Substitutions in a nanobody directed at an XRE-family transcriptional regulator

The target is a Micrococcaceae transcriptional regulator with an XRE-family helix-turn-helix domain, possibly represented here by one domain only: MNGSTPSDPRPSDPPSTARIGQALREARAMEGLSQRIIAELSGISERTLRDIERGSPSPSLGSVLAVAETLGMTLEARR

The starting binder is a nanobody (VHH): QVQLVESGGGLVQAGGSLRLSCAASGSNFKVLNMGWYRQAPGKQREVVATSDIFDDIIYADSVKGRFTISRDNDKNTVDLQMNNLKPEDTADYYCRAIIRLGSGPVVDYWGQGTQVTVSS

In silico complex, binder last:
């Protein structure tokens, strides 16, 4: 359950993208790989990778999956 | 199809230096990233230093200022100059390369490792 400030309506809050982005960033960092090389290997821009790692909702699912595949990870829909 | 061969390990006293070398050999490949990783007994393998085709270099915090990685794209080699060695640097050191095979897939290769022992 997400809280909001009393005075502001909250825009959408995509916590799943934040969790996924952090996991991808941590995996990349653990391997000693720069954002630039991962973006190159994944076929996306470095800006898109930065957005993915920060948990932005704007990157396409295809881009997120490409990064995960590059890092030897899978994403699954689970109940 | 591609082999990684490490050399340069050994026994050295604390404060000493060693230089590790790794060469990728084979045919029809391009090295995109090479680096050194290490594993001490009872510990997980960890990154030491990496270098890629964009000249981005990453060092583990524990080795910054003491270790220097260098890459030769013509020879497909990566070297690790290790200065001011400490007993905690004792580990098996592994070369890793991320390699594009021809026009095909990108594949991850690991060497067999070379032991570095730093005595106090």
């Amino acid at each position: 359950m997400n809280g909001s400030t009393p005075s502001d309506p909250r825009p959408s809050d995509p916590p799943s993208t934040a969790r996924i982005g952090q996991a991808l960033r941590e995996a990349r960092a653990m391997e000693g790989l720069s954002q630039r090389i991962i973006a190159e290997l994944s076929g996306i821009s470095e800006r898109t990778l930065r957005d993915i790692e920060r948990g932005s909702p704007s990157p396409s699912l295809g881009s997120v999956l490409a990064v995960a595949e590059t890092l030897g990870m899978t994403l699954e829909a689970r109940r | 199809q591609v082999q990684l061969v490490e050399s340069g390990g050994g026994l050295v006293q604390a404060g000493g230096s060693l230089r590790l070398s790794c060469a990728a050999s084979g045919s029809n490949f391009k090295v995109l990233n090479m680096g050194w990783y290490r594993q001490a007994p009872g510990k997980q393998r960890e990154v030491v230093a990496t270098s890629d085709i964009f000249d981005d270099i990453i060092y583990a915090d524990s080795v910054k200022g003491r270790f220097t990685i260098s890459r030769d794209n013509d020879k497909n080699t990566v070297d690790l100059q290790m200065n001011n060695l400490k007993p905690e640097d004792t580990a098996d050191y592994y070369c890793r390369a991320i390699i594009r095979l021809g026009s095909g897939p990108v594949v991850d290769y690991w060497g067999q490792g070379t032991q570095v022992t730093v005595s106090s």

Residues are numbered sequentially along each chain, not by an antibody scheme. The site comprises the target's loop residues Gly32, Leu33 and Ser34 and its helical residues Met30, Glu31, Arg36, Ile37, Glu40, Leu41, Thr70 and Leu71. All structures and outcomes described here are computed, and none has been measured experimentally.

In the starting model, the binder's framework residues Tyr37 and Val47 lie against target Glu31, with which Arg96 of CDR3 forms a salt bridge. CDR2 follows the target's loop and the helix after it, while Ile98 and Val106 of CDR3 meet target Leu33 and Leu41, respectively. Each candidate is made from and compared with the template, the best design so far. Substitutions always refer to the binder.

1. The Asp52Gln/Ile98Phe candidate is predicted to bind far less strongly than the template, the starting nanobody. In the template, Asp52 of CDR2 hydrogen-bonds to target Ser34 and rests against Ile37, while Ile98 contacts target Leu33. The candidate yields no reliable pose, so its contacts are unknown. Both new side chains are larger and may crowd the interface, but their effects cannot be separated.

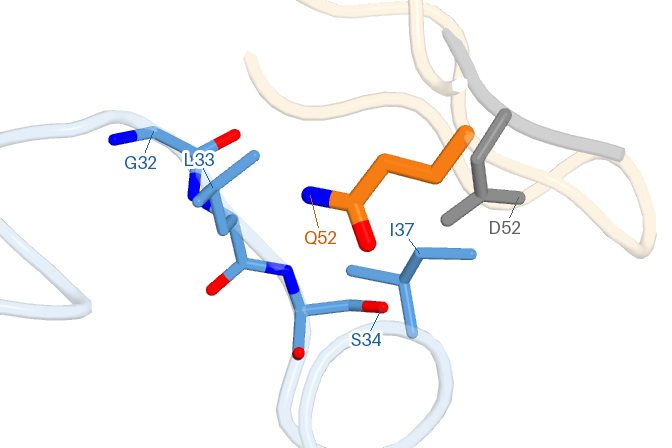
Asp52Gln is overlaid on the template's pose near target Gly32, Leu33, Ser34 and Ile37, with the old side chain in gray, the new one in orange and target residues in blue, as in all close-ups. The close-ups each come from a single predicted structure, whose polar contacts are dashed; a bond that most other predictions lack is treated as absent in the text.

2. Applied to the template, Phe54Gln/Ile98His strongly disfavors predicted binding. Phe54 of CDR2 normally lies across target Arg36, Ile37 and Glu40, where its ring can cover both Ile37 and the aliphatic stems of the charged residues. The candidate cannot be placed with confidence. Replacing hydrophobic side chains with more polar ones plausibly weakens the packing, although either substitution could be responsible.

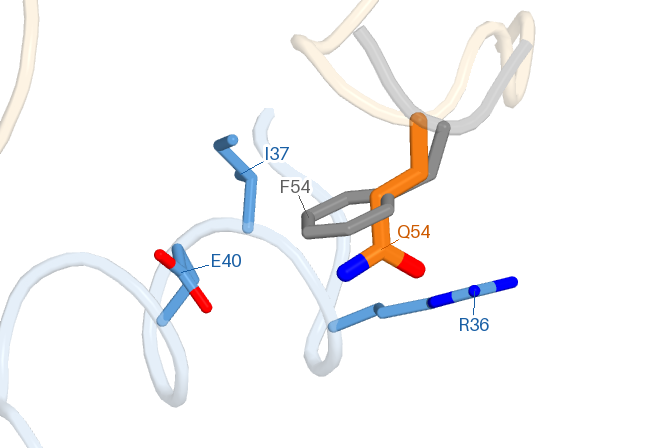
Phe54Gln is overlaid on the template's pose beside target Arg36, Ile37 and Glu40.

3. Asn33His is predicted to enhance affinity. Asn33 of CDR1 only grazes target Leu33, whereas the histidine ring sits against it, and binder Ile98 gives up its own contact with that leucine. The broader, flat side chain probably covers this nonpolar surface better than the small amide does. The candidate becomes the template.

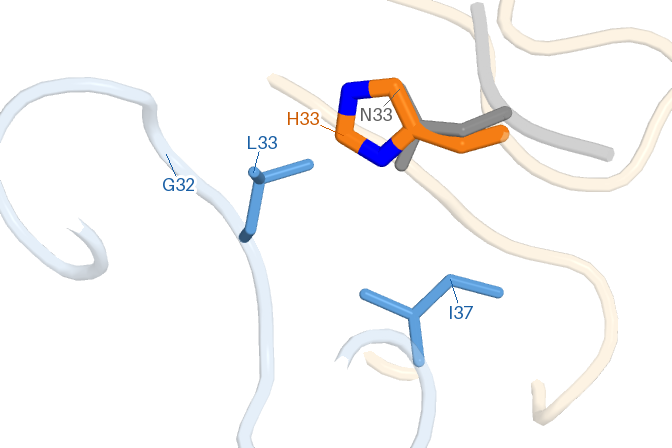
Asn33His is shown with target Gly32, Leu33 and Ile37.

4. The binder is changed by Ile58Thr/Arg96His, and a large impairment of binding is predicted. In the template, Ile58 of CDR2 lies along target Gly32, Leu33 and Ser34, and Arg96 holds target Glu31 through a salt bridge and a hydrogen bond to its backbone. No dependable pose emerges for the candidate. Threonine offers less nonpolar surface, and histidine is shorter than arginine and mostly uncharged, so both changes may contribute.

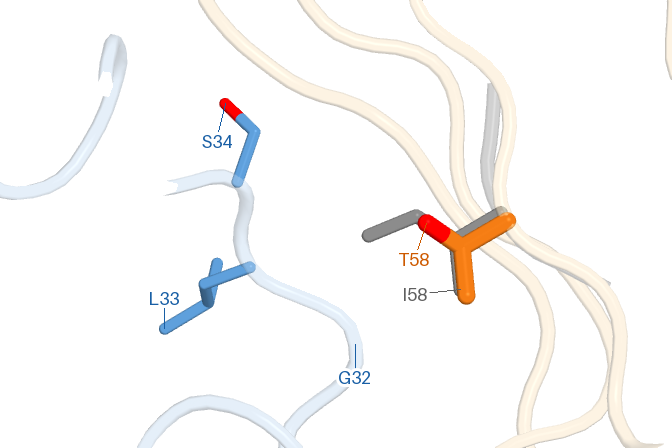
Ile58Thr is overlaid on the template's pose next to target Gly32, Leu33 and Ser34.

5. Asp56Asn/Pro105Ile is expected to bind much more weakly than the template. Asp56 of CDR2 hydrogen-bonds to target Ser34 and, in this template, forms a salt bridge with Arg36. Pro105 of CDR3 has no persistent contact with the target. The candidate's pose is too uncertain to interpret. Loss of the charge could matter, as could removal of a proline that restrains the shape of CDR3.

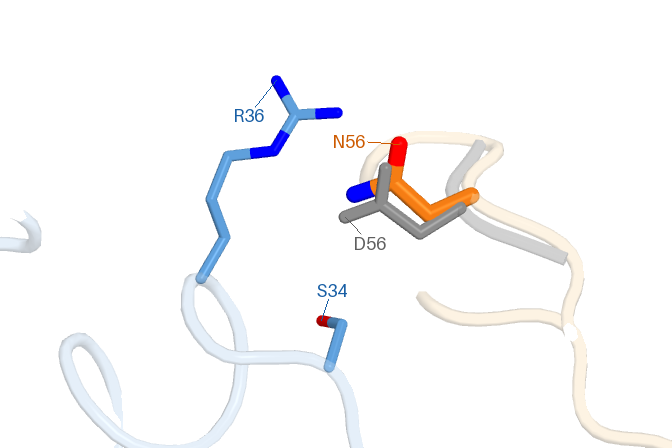
Asp56Asn is overlaid on the template's pose near target Ser34 and Arg36.

6. Thr50Phe/Asp56Thr strongly disfavors binding in the model. Thr50 of CDR2 fits against target Gly32 and hydrogen-bonds to its backbone. Phenylalanine cannot make that bond and lies against Leu33 and Ile37 instead. Thr56 only brushes target Ser34, without the aspartate's hydrogen bond or salt bridge. Binder His33 moves from target Leu33 to Ile37 and Glu40, and Phe54 loses its contact with Ile37 and its backbone hydrogen bond to Arg36. The new hydrophobic contacts apparently do not compensate for the disrupted polar ones.

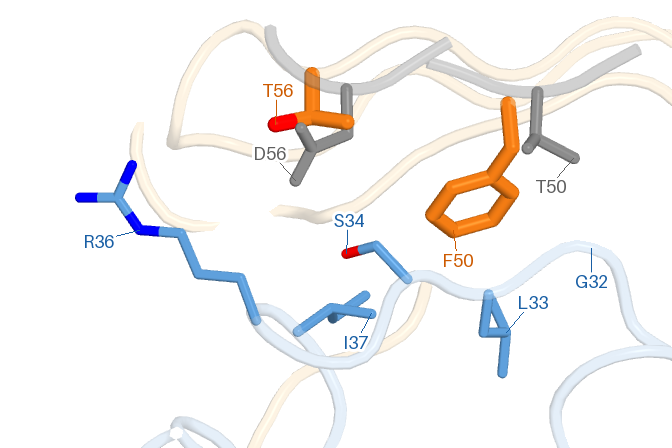
Thr50Phe/Asp56Thr is shown with target Gly32, Leu33, Ser34, Arg36 and Ile37.

7. Leu32Ile/Ile98Phe is predicted to reduce affinity sharply. Leu32 of CDR1 makes only glancing contact with target Ile37 and Leu41, and isoleucine settles against Ile37. Ile98, which in this template contacts target Leu41, gives way to a phenylalanine that reaches both Leu33 and Leu41. These contacts look favorable and do not explain the result.

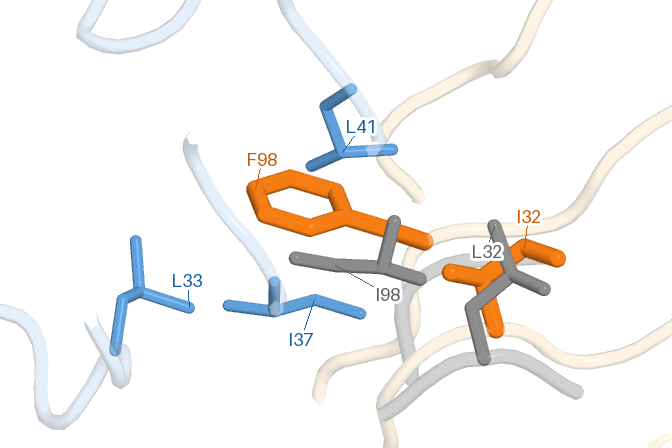
Leu32Ile/Ile98Phe is shown with target Leu33, Ile37 and Leu41.

8. The binder is changed by Ile98Gln alone, and predicted binding is severely impaired. The isoleucine's packing against target Leu41 is replaced by marginal contact with Leu33 and Leu41. Binder His33 gains a hydrogen bond to the target's Gly32 backbone and a contact with Ile37, which do not offset the change. A polar amide seems poorly suited to these leucines. Since the candidates carrying phenylalanine or histidine here also fare badly, albeit with other substitutions, isoleucine's shape may matter as well as its hydrophobicity.

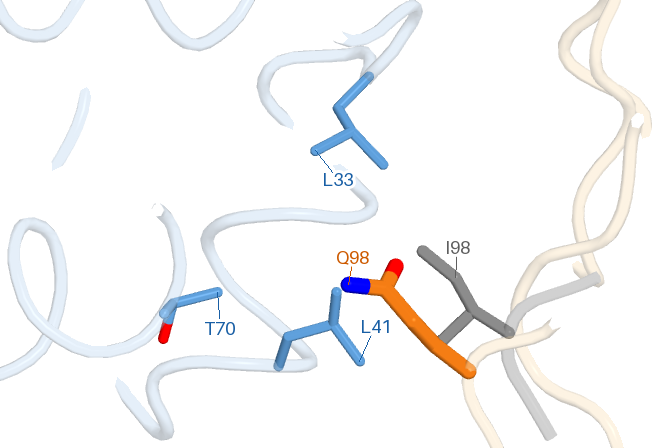
Ile98Gln is shown with target Leu33, Leu41 and Thr70.

9. The Leu32Tyr/Asp108Arg candidate is predicted to bind more strongly than the template. Tyr32 lies against target Ile37 and Leu41, which the leucine hardly reached. Asp108 of CDR3 had no stable target contact, whereas Arg108 forms a salt bridge with target Glu31 and a hydrogen bond to the Thr70 backbone. Elsewhere, binder His33 gains a hydrogen bond to the Gly32 backbone and Ile53 meets Ile37. Lost are the contact of binder Val47 with Gly32, the backbone hydrogen bond of Phe54 to Arg36 and the salt bridge of Asp56 with Arg36. Fuller hydrophobic coverage and a positive charge beside Glu31 are both plausible causes of the gain, and neither is tested alone. This candidate becomes the template.

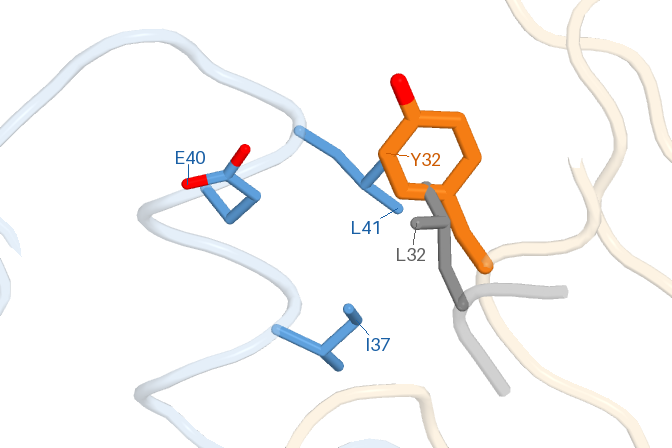
Leu32Tyr is shown with target Ile37, Glu40 and Leu41.

10. Applied to the new template, Tyr32Phe/Asp52Leu is computed to disfavor binding heavily. Phe32 does not keep the tyrosine's contacts with target Ile37 and Leu41. Leu52 meets target Leu33 and Ile37 but cannot hydrogen-bond to Ser34 as the aspartate did. Binder His33 loses its bond to the Gly32 backbone and Ile53 leaves Ile37, while Ile98 regains Leu33. Because the substitutions come together, the result does not establish a need for the tyrosine hydroxyl.

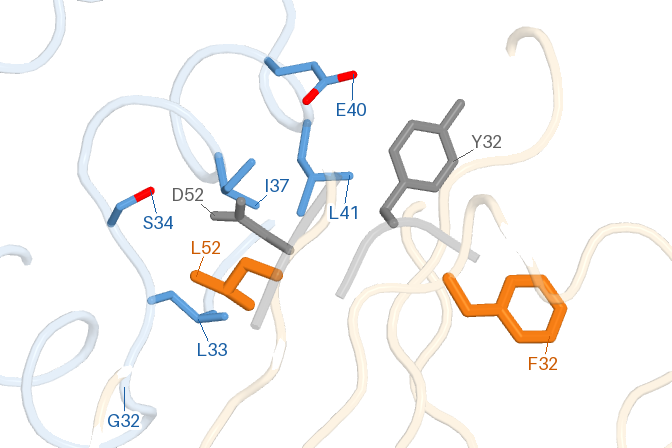
Tyr32Phe/Asp52Leu is shown with target Gly32, Leu33, Ser34, Ile37, Glu40 and Leu41.

11. Ile58Asn is predicted to reduce affinity. Where isoleucine lay along target Gly32, Leu33 and Ser34, asparagine makes no lasting contact, and the pose shifts. Binder His33 leaves Gly32 and Leu33 for Ile37, Glu40 and Leu41, and Tyr32 loses Leu41. The isoleucine's fit against the loop probably helps keep the rest of the binder in register.

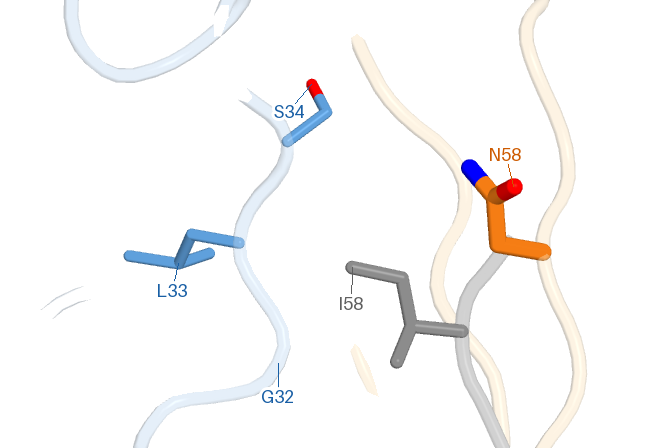
Ile58Asn is shown with target Gly32, Leu33 and Ser34.

12. The binder is changed by Asp56Ser, with essentially no net effect on predicted binding. Serine only skims target Ser34, and the aspartate's hydrogen bond to it is lost. That bond thus appears dispensable in this template, perhaps because binder Asp52 also engages Ser34. The template keeps Asp56.

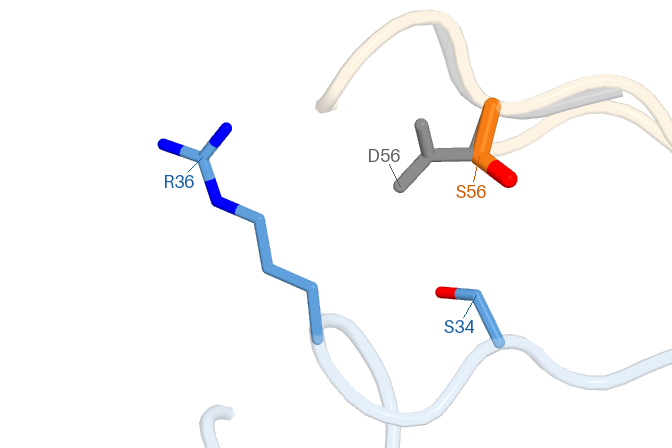
Asp56Ser is shown with target Ser34 and Arg36.

13. The Asp56Asn candidate is expected to bind about as strongly as the template. Asparagine preserves both the hydrogen bond and the packing with target Ser34, so the negative charge seems unnecessary here. This might implicate Pro105Ile in candidate 5, but that earlier template had a salt bridge from Asp56 to target Arg36 that this one lacks, so the question stays open. Asp56 is again retained.

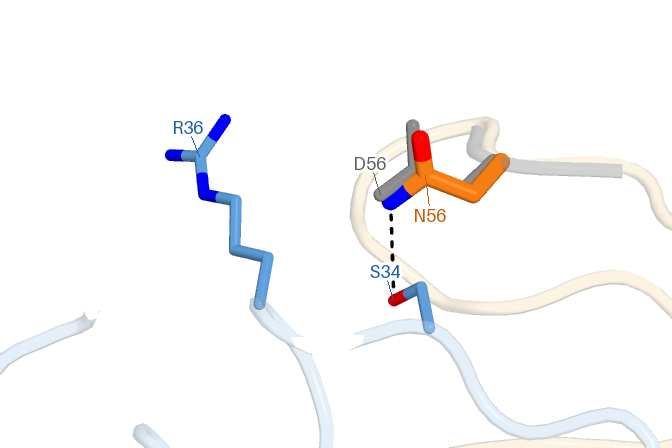
Asp56Asn is shown with target Ser34 and Arg36.

14. Thr50Glu strongly disfavors predicted binding. The threonine's hydrogen bond to the target's Gly32 backbone disappears, and glutamate makes only slight contact with Gly32, Leu33 and Ile37. Binder His33 loses Gly32 and Leu33, and Tyr32 loses Leu41. New contacts from binder Val47 to Gly32 and from Arg100 to the Leu41 backbone do not make up the difference. Taken with the phenylalanine in candidate 6, this suggests that the position suits a small side chain able to hydrogen-bond to the loop.

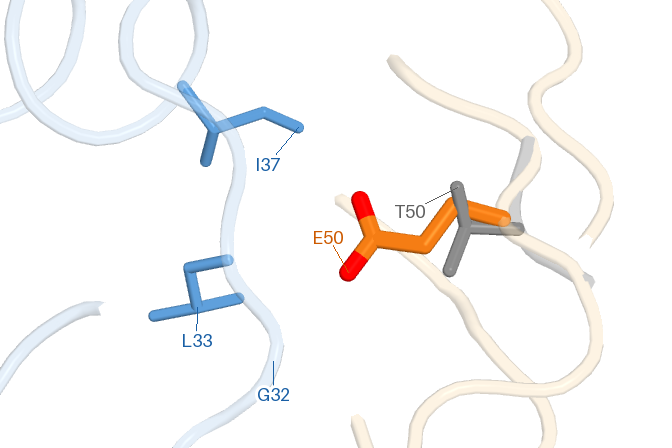
Thr50Glu is shown with target Gly32, Leu33 and Ile37, with the template overlaid on the candidate's pose.

15. Ile58Leu is affinity-reducing in the prediction. Leucine retains only a faint contact with target Gly32, in place of the isoleucine's fit along Gly32, Leu33 and Ser34. As with asparagine at this position, binder His33 moves to Ile37, Glu40 and Leu41, and Tyr32 loses Leu41. Leucine and isoleucine are isomers, so hydrophobicity alone appears insufficient and the branching pattern probably matters.

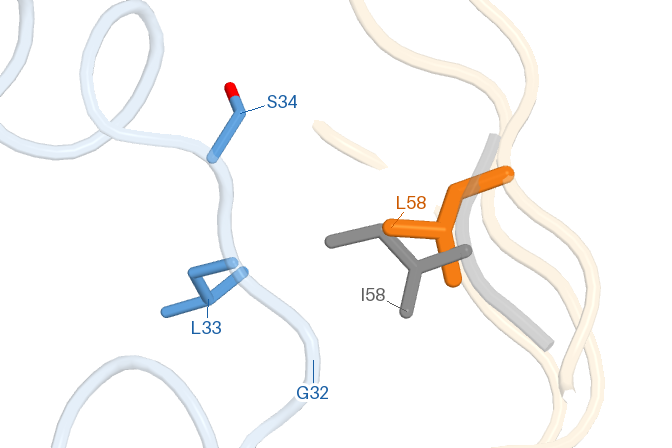
Ile58Leu is shown with target Gly32, Leu33 and Ser34.

16. The binder is changed by Asp52Ile, and a large loss of binding is predicted. Isoleucine contacts target Leu33 and Ile37 but forfeits the hydrogen bond to Ser34. The pose shifts: binder Asp55 takes up a bond to Ser34, Val47 meets Gly32, His33 exchanges Gly32 and Leu33 for Leu41, and Tyr32 loses Leu41. Since the candidates carrying glutamine or leucine here also fare badly, a short hydrogen-bond acceptor at this position probably helps fix the binder's placement.

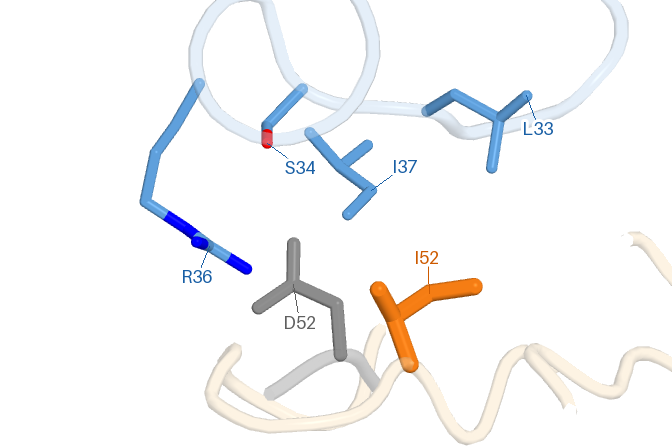
Asp52Ile is shown with target Leu33, Ser34, Arg36 and Ile37.

The best design overall is candidate 9, which carries Leu32Tyr/Asn33His/Asp108Arg relative to the starting nanobody. Its interface is modelled with confidence, and it is predicted to bind far more strongly than the starting design.

Its sequence is: QVQLVESGGGLVQAGGSLRLSCAASGSNFKVYHMGWYRQAPGKQREVVATSDIFDDIIYADSVKGRFTISRDNDKNTVDLQMNNLKPEDTADYYCRAIIRLGSGPVVRYWGQGTQVTVSS

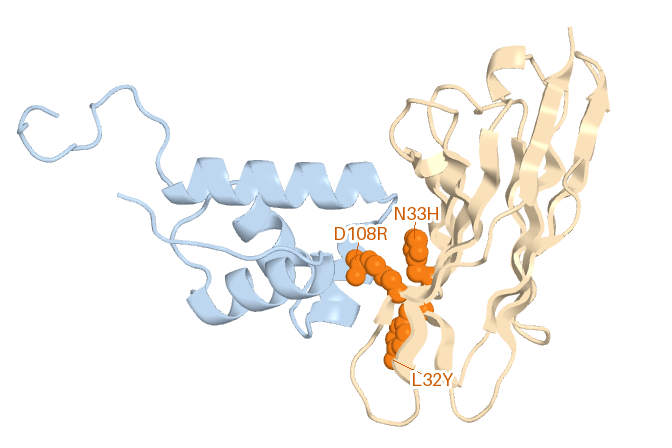
The final complex is shown with the target in pale blue, the binder in pale orange and the side chains that differ from the start as orange spheres.

Against this target, the predictions favor a binder that follows the Gly32–Ser34 loop closely. Binder position 50 suits a small hydroxyl side chain bonded to the Gly32 backbone, position 52 a short acceptor for Ser34, and position 58 the particular shape of isoleucine. Histidine at 33 covers target Leu33 and also bonds to the Gly32 backbone. The nonpolar face formed by target Ile37 and Leu41 is met by binder Tyr32, Ile53, Phe54 and Val106, and target Glu31 by binder Tyr37, Val47, Arg96 and Arg108. These two groups suggest aromatic or aliphatic side chains over the helix and positive charge near the glutamate, although none of their members is tested alone.

Position 56 tolerates serine or asparagine in the final design. The predictions argue against long or bulky residues at 50, hydrophobic replacements for Asp52, and even a conservative exchange at 58. They also favor keeping Ile98, although it is not among the final design's main contacts. Added hydrophobic contact is not expected to help where it costs the hydrogen bonds from positions 50 and 52 to the target's loop.